# Mutating a nanobody against 4a-hydroxytetrahydrobiopterin dehydratase

The target was 4a-hydroxytetrahydrobiopterin dehydratase from Bacterioplanes sanyensis.

Target sequence: MSDKLSDDAIQAALSTLPQWQQQMLQGVAALQKDFRFNDFASAMAFAQQVAKLADEHDHHPQLTITYGHVEVLWWSHDVNGISQRDVRLAELCEGL

Starting nanobody, numbered sequentially along the chain: EVQLVESGGGLVQAGGSLRLSCAASGSISSFRVVGWYRQAPGKQRVVVASISSGGSTIYSNSVKGRFTISRDNAKNTVYLQMNSLKPEDTAVYYCWLESKGFDDYWGQGTQVTVSS

Structure prediction before any mutation:
Amino acid sequence: MSDKLSDDAIQAALSTLPQWQQQMLQGVAALQKDFRFNDFASAMAFAQQVAKLADEHDHHPQLTITYGHVEVLWWSHDVNGISQRDVRLAELCEGL
Amino acid sequence: EVQLVESGGGLVQAGGSLRLSCAASGSISSFRVVGWYRQAPGKQRVVVASISSGGSTIYSNSVKGRFTISRDNAKNTVYLQMNSLKPEDTAVYYCWLESKGFDDYWGQGTQVTVSS
Repeated sequence: MSDKLSDDAIQAALSTLPQWQQQMLQGVAALQKDFRFNDFASAMAFAQQVAKLADEHDHHPQLTITYGHVEVLWWSHDVNGISQRDVRLAELCEGL
Repeated sequence: EVQLVESGGGLVQAGGSLRLSCAASGSISSFRVVGWYRQAPGKQRVVVASISSGGSTIYSNSVKGRFTISRDNAKNTVYLQMNSLKPEDTAVYYCWLESKGFDDYWGQGTQVTVSS
């Protein structure tokens, strides 16, 4: 079972996740990265890969797709913040 | 309760290969994801490779094209074939399972040392 990470644990996790940052979303901390692509079709293809990853882990991000960009936010409703599951899924996103 | 035992680590020269094995005491098909993490001296434990129950694989960028994860559900074993090894691959490698309840199970680790 994943617990809510402390601020120190989040910073330690971010040290292994280049270009990810902590973002506050209506008072709830999330891990955020904006992935860049050459066109909308490539952005959509990446978002579909993230969706498959999320379904396999039964843990789902907020995705915002615009031309050349996919913004990914990982956070955990059950702890109202960032858990180790969010860190793991951010790490796995980097391998897509 | 599942127990994990890694084997296959050792000393190898750069450019060489090793195959790690992770034997599980129970069925690995019942877990969401199985995989490998590694921890280099003084560094955090980071993901190397994973394979989902559906067979989807993910690799860290540092090992893509060199490492291959696989599993044999009949033998309850996860493998990591490591080719074209580099000194920066030197680490303790841990087998890892993620359960449906989101509990993590870890092996004791096996040392891989790559010399020039």

All structures and binding changes described here were predicted by computer, and none was measured at the bench.

## 1. Ile58 to Phe

The nanobody's Ile58, in CDR2, rested against target Leu92, Gly95 and Leu96. With Phe in its place, the variant ranked far worse than the starting design. No reliable complex emerged, so there were no new contacts to inspect, but the ring may have been too bulky for this arrangement of the interface.

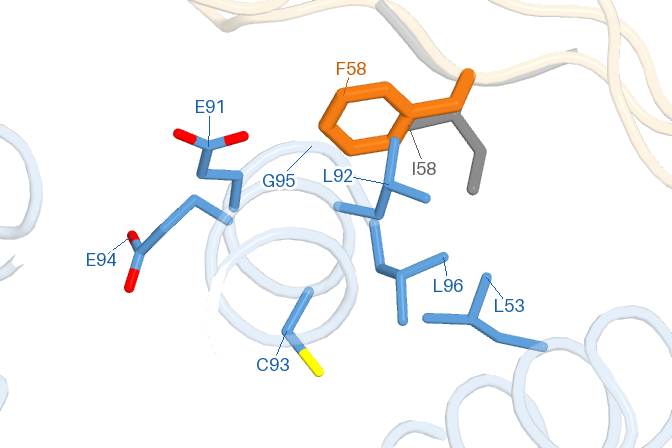
Ile58 to Phe overlaid on the earlier pose, with the old side chain gray, the new one orange, and target residues including Leu92, Gly95 and Leu96 blue. The close-ups each come from a single predicted structure, whose polar contacts are dashed; the text counts only contacts that most of the models share.

## 2. Gly54 to Asp

Gly54, also in CDR2, had no consistent contact with the target. Computed binding went up with Asp, and this became the best design so far. The carboxylate formed a salt bridge with target Lys52, which probably outweighed its proximity to the like-charged Glu56. Nanobody Val47 gained a backbone hydrogen bond to target Glu91 but left Leu92, and nanobody Ser56 lost its hydrogen bond to Glu56.

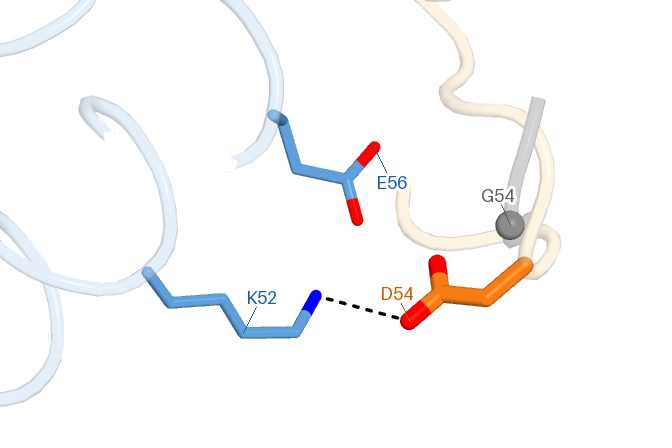
Gly54 to Asp beside target Lys52 and Glu56.

## 3. Ile58 to Leu

With Asp54 retained, nanobody Ile58 still lay against target Leu92, Gly95 and Leu96. Changing it to Leu sent computed binding sharply down and left the docking uncertain. The two side chains are isomers, so branching pattern seemed to matter here, beyond size and hydrophobicity.

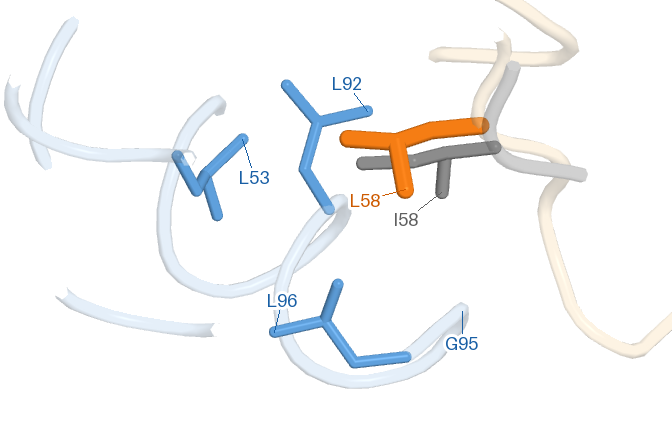
Ile58 to Leu with target Leu53, Leu92, Gly95 and Leu96.

## 4. Trp96 to Phe

Trp96 in CDR3 packed against target Arg88. The Phe variant ranked worse. Its smaller ring still met Arg88, and a few packing contacts appeared elsewhere, including nanobody Val47 against target Leu92. The broader, more electron-rich indole was probably the better partner for an arginine.

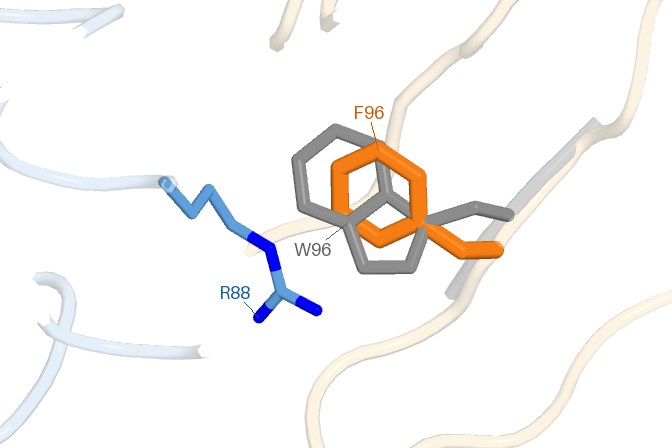
Trp96 to Phe next to target Arg88.

## 5. Ser50 to Thr and Ile58 to Phe

In CDR2, Ser50 only grazed target Leu92, while Ile58 covered Leu92, Gly95 and Leu96. Mutating both to larger residues brought a large drop in computed binding. The complex could not be modelled with confidence, as had happened with Phe58 alone, so Thr50 evidently offered no rescue.

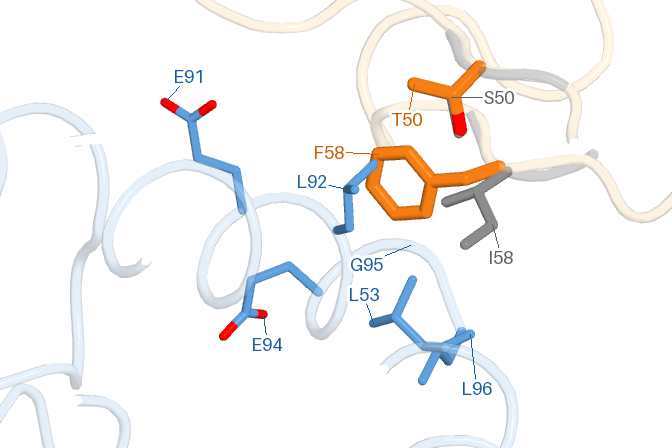
Ser50 to Thr and Ile58 to Phe overlaid on the earlier pose, near target Leu53, Leu92, Gly95 and Leu96.

## 6. Ser56 to Arg

Ser56 in CDR2 was hydrogen-bonded to target Lys52. The Arg variant ranked better and took over as the best design so far. Arg56 made a salt bridge with target Glu56 and lay along Lys52 despite their like charges, suggesting that a long side chain could use both residues. Nanobody Asp54 lost its bridge to Lys52, while Glu98 and Asp104 in CDR3 picked up packing and a salt bridge, respectively, with target Arg85.

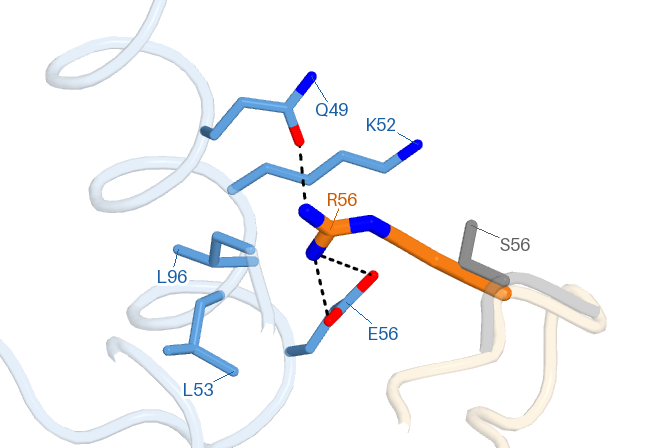
Ser56 to Arg among target Gln49, Lys52, Leu53 and Glu56.

## 7. Ser50 to Pro and Arg56 to Ile

Nanobody Ser50 sat at the margin of target Leu92, and the newly adopted Arg56 engaged Lys52 and Glu56. With Pro and Ile at these positions, the variant ranked far worse and had no dependable binding mode. Proline could have distorted the backbone, and Ile could not keep the salt bridge, but their effects could not be separated.

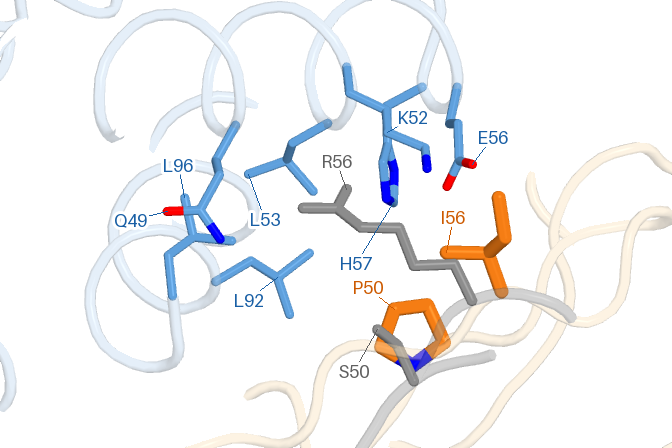
Ser50 to Pro and Arg56 to Ile with target Lys52, Glu56, His57 and Leu92.

## 8. Ser50 to Thr

Here the only mutation was at nanobody Ser50, with its faint contact to target Leu92. Computed binding went down. Thr50 did pack against Leu92, but nanobody Ser52 came away from target Glu56, and both CDR3 contacts with Arg85 disappeared. The extra methyl group may have made one local contact at the cost of shifting the wider interface.

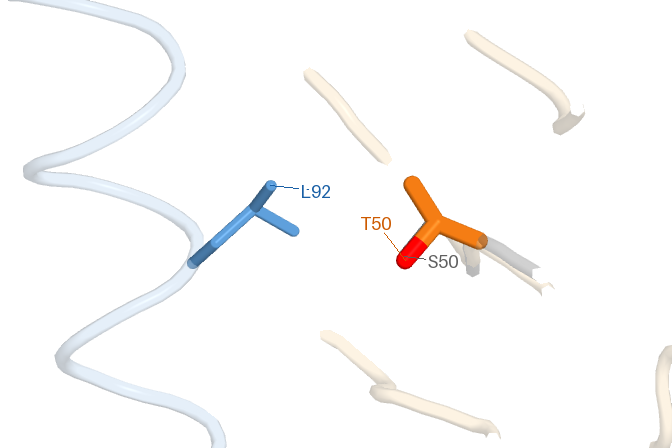
Ser50 to Thr beside target Leu92.

## 9. Val33 to Tyr and Glu98 to Leu

Val33 in CDR1 touched target His57. Glu98 in CDR3 hydrogen-bonded to that histidine, packed against it and Arg85, and formed a salt bridge with Arg88. The double mutation ranked far worse, with no convincing placement on the target. Crowding by Tyr, loss of the carboxylate, or both could have been responsible.

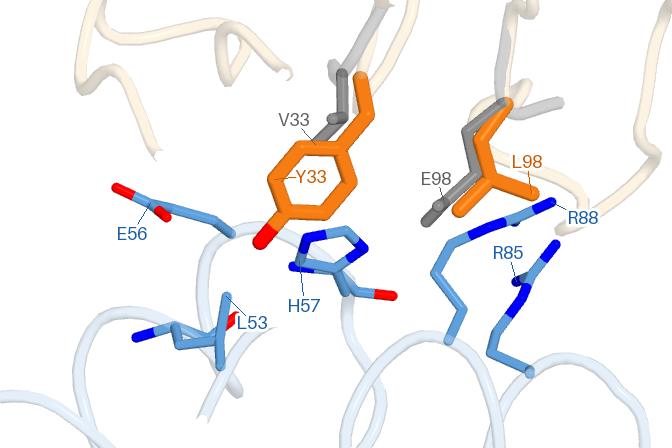
Val33 to Tyr and Glu98 to Leu overlaid on the earlier pose, with target His57, Arg85 and Arg88.

## 10. Ser52 to Val and Gly101 to Asp

Ser52 in CDR2 lay against target Glu56, whereas Gly101 in CDR3 had no lasting contact. Computed binding fell steeply when they became Val and Asp, and the pose was unresolved. Val put a branched nonpolar group beside a carboxylate, and Asp may have restricted the CDR3 backbone. Neither was tested alone.

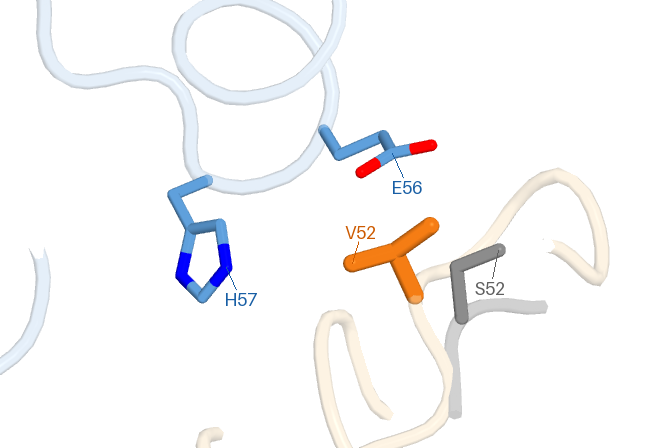
Ser52 to Val overlaid on the earlier pose, near target Glu56 and His57.

## 11. Ile58 to Phe

This mutation was now made in the nanobody carrying Asp54 and Arg56, where Ile58 still contacted target Leu92, Gly95 and Leu96. The variant ranked far worse. Once more the prediction settled on no trustworthy complex, suggesting that these two neighbours did nothing to accommodate the ring.

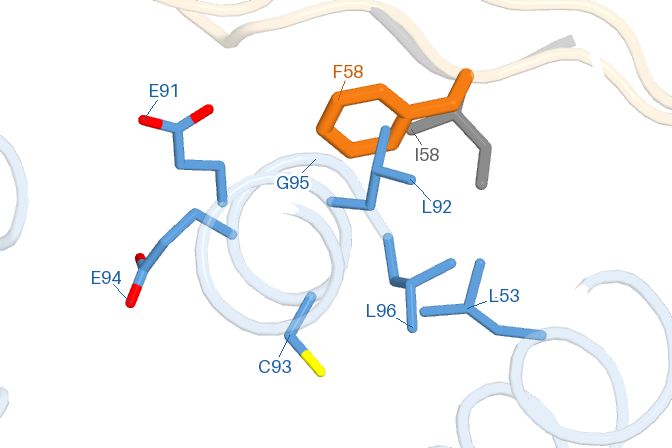
Ile58 to Phe overlaid on the earlier pose, among target Leu53, Leu92, Gly95 and Leu96.

## 12. Glu98 to Gly

Nanobody Glu98 linked target His57, Arg85 and Arg88. Removing its side chain drove computed binding far down. Gly98 made no stable contact, nanobody Asp104 lost its bridge to Arg85, and Gln44 left target Thr16. A restored bridge from Asp54 to target Lys52 and new packing of Trp96 on His57 did not compensate. The glutamate probably anchored CDR3 to this basic patch, though glycine may also have loosened the loop.

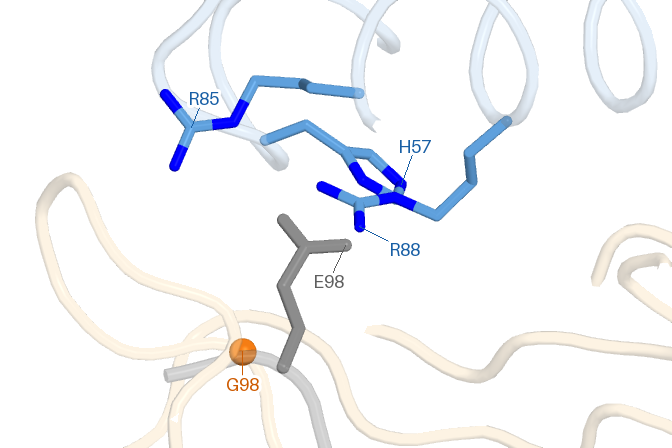
Glu98 to Gly with target His57, Arg85 and Arg88.

## 13. Arg56 to Phe and Ile58 to Phe

Nanobody Arg56 lay along target Lys52 and paired with Glu56, while Ile58 sat on Leu92, Gly95 and Leu96. With Phe at both positions, computed binding went up, making this the best design so far.

Phe56 packed against target Lys52 and Glu56. Phe58 kept Leu92 but otherwise occupied a different patch from Ile, touching the helical residues Lys52, Leu53, Glu56 and His57. Nanobody Ser50 and Ser52 gained hydrogen bonds to target His57 and Glu56, respectively, while those from Val47 to Glu91, Asn61 to Glu94 and Glu98 to His57 were lost.

Phe58 had ranked far worse beside Ser56 or Arg56, so its effect depended on its neighbour. The two rings may have settled together against the helix, where even charged side chains offer nonpolar stems for packing. Phe56 was never tested with Ile58, so its independent value remained unknown.

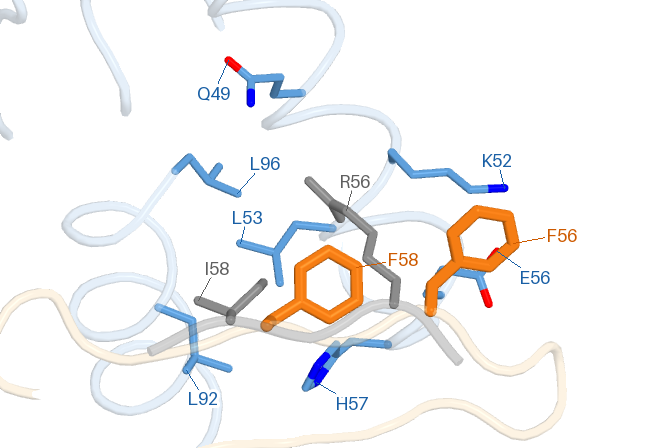
Arg56 to Phe and Ile58 to Phe with target Lys52, Leu53, Glu56, His57 and Leu92.

## 14. Phe58 to Pro

The nanobody's Phe58 now spanned target Lys52, Leu53, Glu56, His57 and Leu92. The Pro variant ranked worse. Proline reached only the two leucines, and nanobody Arg32 left target His57 and Asp58. Salt bridges appeared from Arg32 to target Glu56 and from Asp54 to Lys52, but apparently could not replace the broad coverage of the aromatic ring.

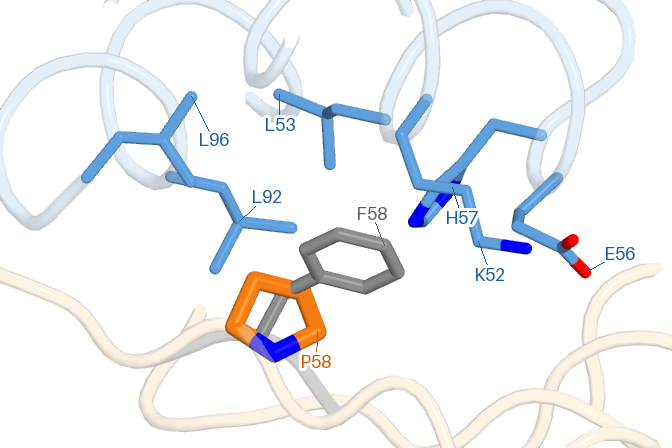
Phe58 to Pro among target Lys52, Leu53, Glu56, His57 and Leu92.

## 15. Val33 to Thr and Phe58 to Trp

Nanobody Val33 and Phe58 both touched target His57, with Phe58 also covering Lys52, Leu53, Glu56 and Leu92. Thr and Trp together lowered computed binding greatly and gave no credible pose. The indole may have been too large, or the Thr hydroxyl ill suited to a packing position, but this pair could not distinguish the two.

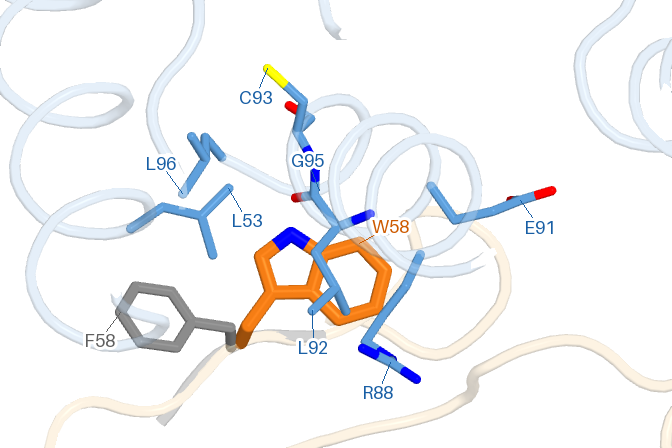
Phe58 to Trp overlaid on the earlier pose, near target Leu53, Glu91, Leu92 and Leu96.

## 16. Ser52 to Tyr

Nanobody Ser52 both packed against target Glu56 and hydrogen-bonded to it. With Tyr, the variant ranked far worse and could not be docked reliably. Tyr retains a hydroxyl but carries it much farther out, on a ring that probably had no room so close to the helix.

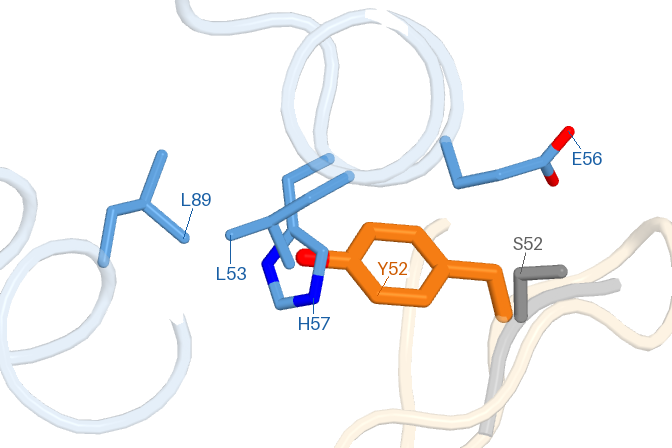
Ser52 to Tyr overlaid on the earlier pose, with target Leu53, Glu56, His57 and Leu89.

## 17. Ser52 to Arg and Phe56 to Ser

Both nanobody residues contacted target Glu56, Ser52 through its hydrogen bond and packing, and Phe56 through a ring that also covered Lys52. Computed binding went down heavily, and no well-defined complex remained. Arg might have been too long to pair with the glutamate from here. Ser56 also recreated a combination with Phe58 that had already fared badly, so either mutation could have sufficed.

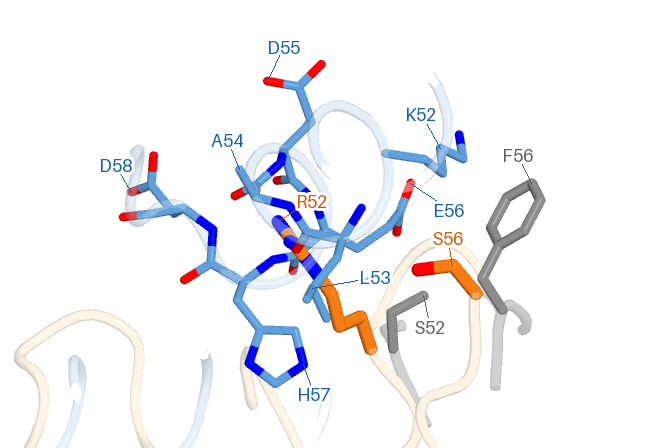
Ser52 to Arg and Phe56 to Ser overlaid on the earlier pose, along target Lys52 to Asp58.

## 18. Phe58 to Tyr

This mutation added a hydroxyl to the nanobody ring that contacted target Lys52, Leu53, Glu56, His57 and Leu92. The variant ranked worse. Tyr58 kept most of that packing but exchanged Lys52 for Leu96. Its hydroxyl found no hydrogen-bond partner on the target and may have nudged the ring out of position.

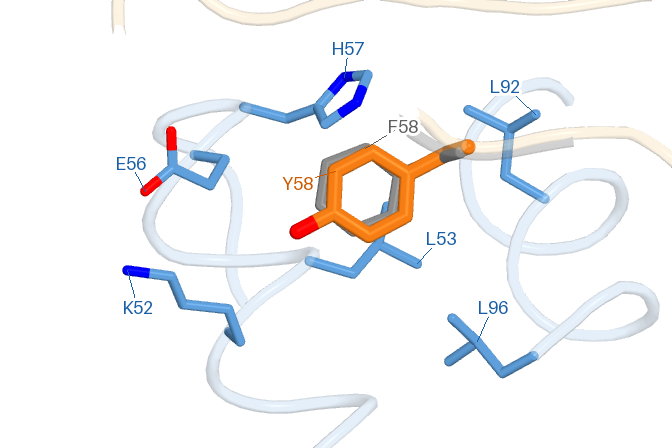
Phe58 to Tyr with target Lys52, Leu53, Glu56, His57, Leu92 and Leu96.

## The final design and what the target favored

The best design overall was variant 13, which differed from the start by three CDR2 mutations: Gly54 to Asp, Ser56 to Phe and Ile58 to Phe. It ranked far better than the starting nanobody, and its interface was predicted with confidence.

Final sequence: EVQLVESGGGLVQAGGSLRLSCAASGSISSFRVVGWYRQAPGKQRVVVASISSDGFTFYSNSVKGRFTISRDNAKNTVYLQMNSLKPEDTAVYYCWLESKGFDDYWGQGTQVTVSS

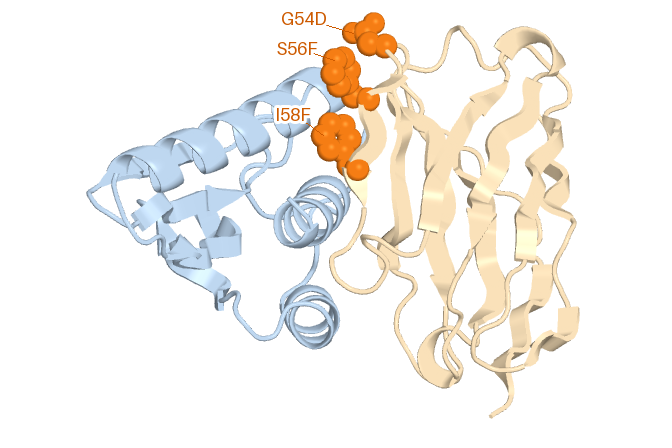
The final complex, with the target pale blue, the nanobody pale orange and the side chains that differ from the start as orange spheres.

The predictions favored Phe at nanobody positions 56 and 58 together, covering the target surface formed by Lys52, Leu53, Glu56, His57 and Leu92. Beside them, they favored small hydroxyl side chains, with Ser50 and Ser52 hydrogen-bonding to target His57 and Glu56. Asp54 helped when introduced, although its salt bridge was absent from the final model and its continued value was untested.

At target Arg88, the preference was for a large aromatic and an acid, nanobody Trp96 and Glu98. Tyr37 and Asp104 also bonded to that arginine but were never varied. Val33 remained against target His57 and was only mutated alongside other residues.

The changes to avoid for predicted binding were enlarging Ser50 or Ser52, shrinking Trp96, removing the Glu98 side chain, and replacing Phe58 with Pro or Tyr. Phe58 was itself disfavored beside Ser56 or Arg56, so positions 56 and 58 were best chosen as a pair.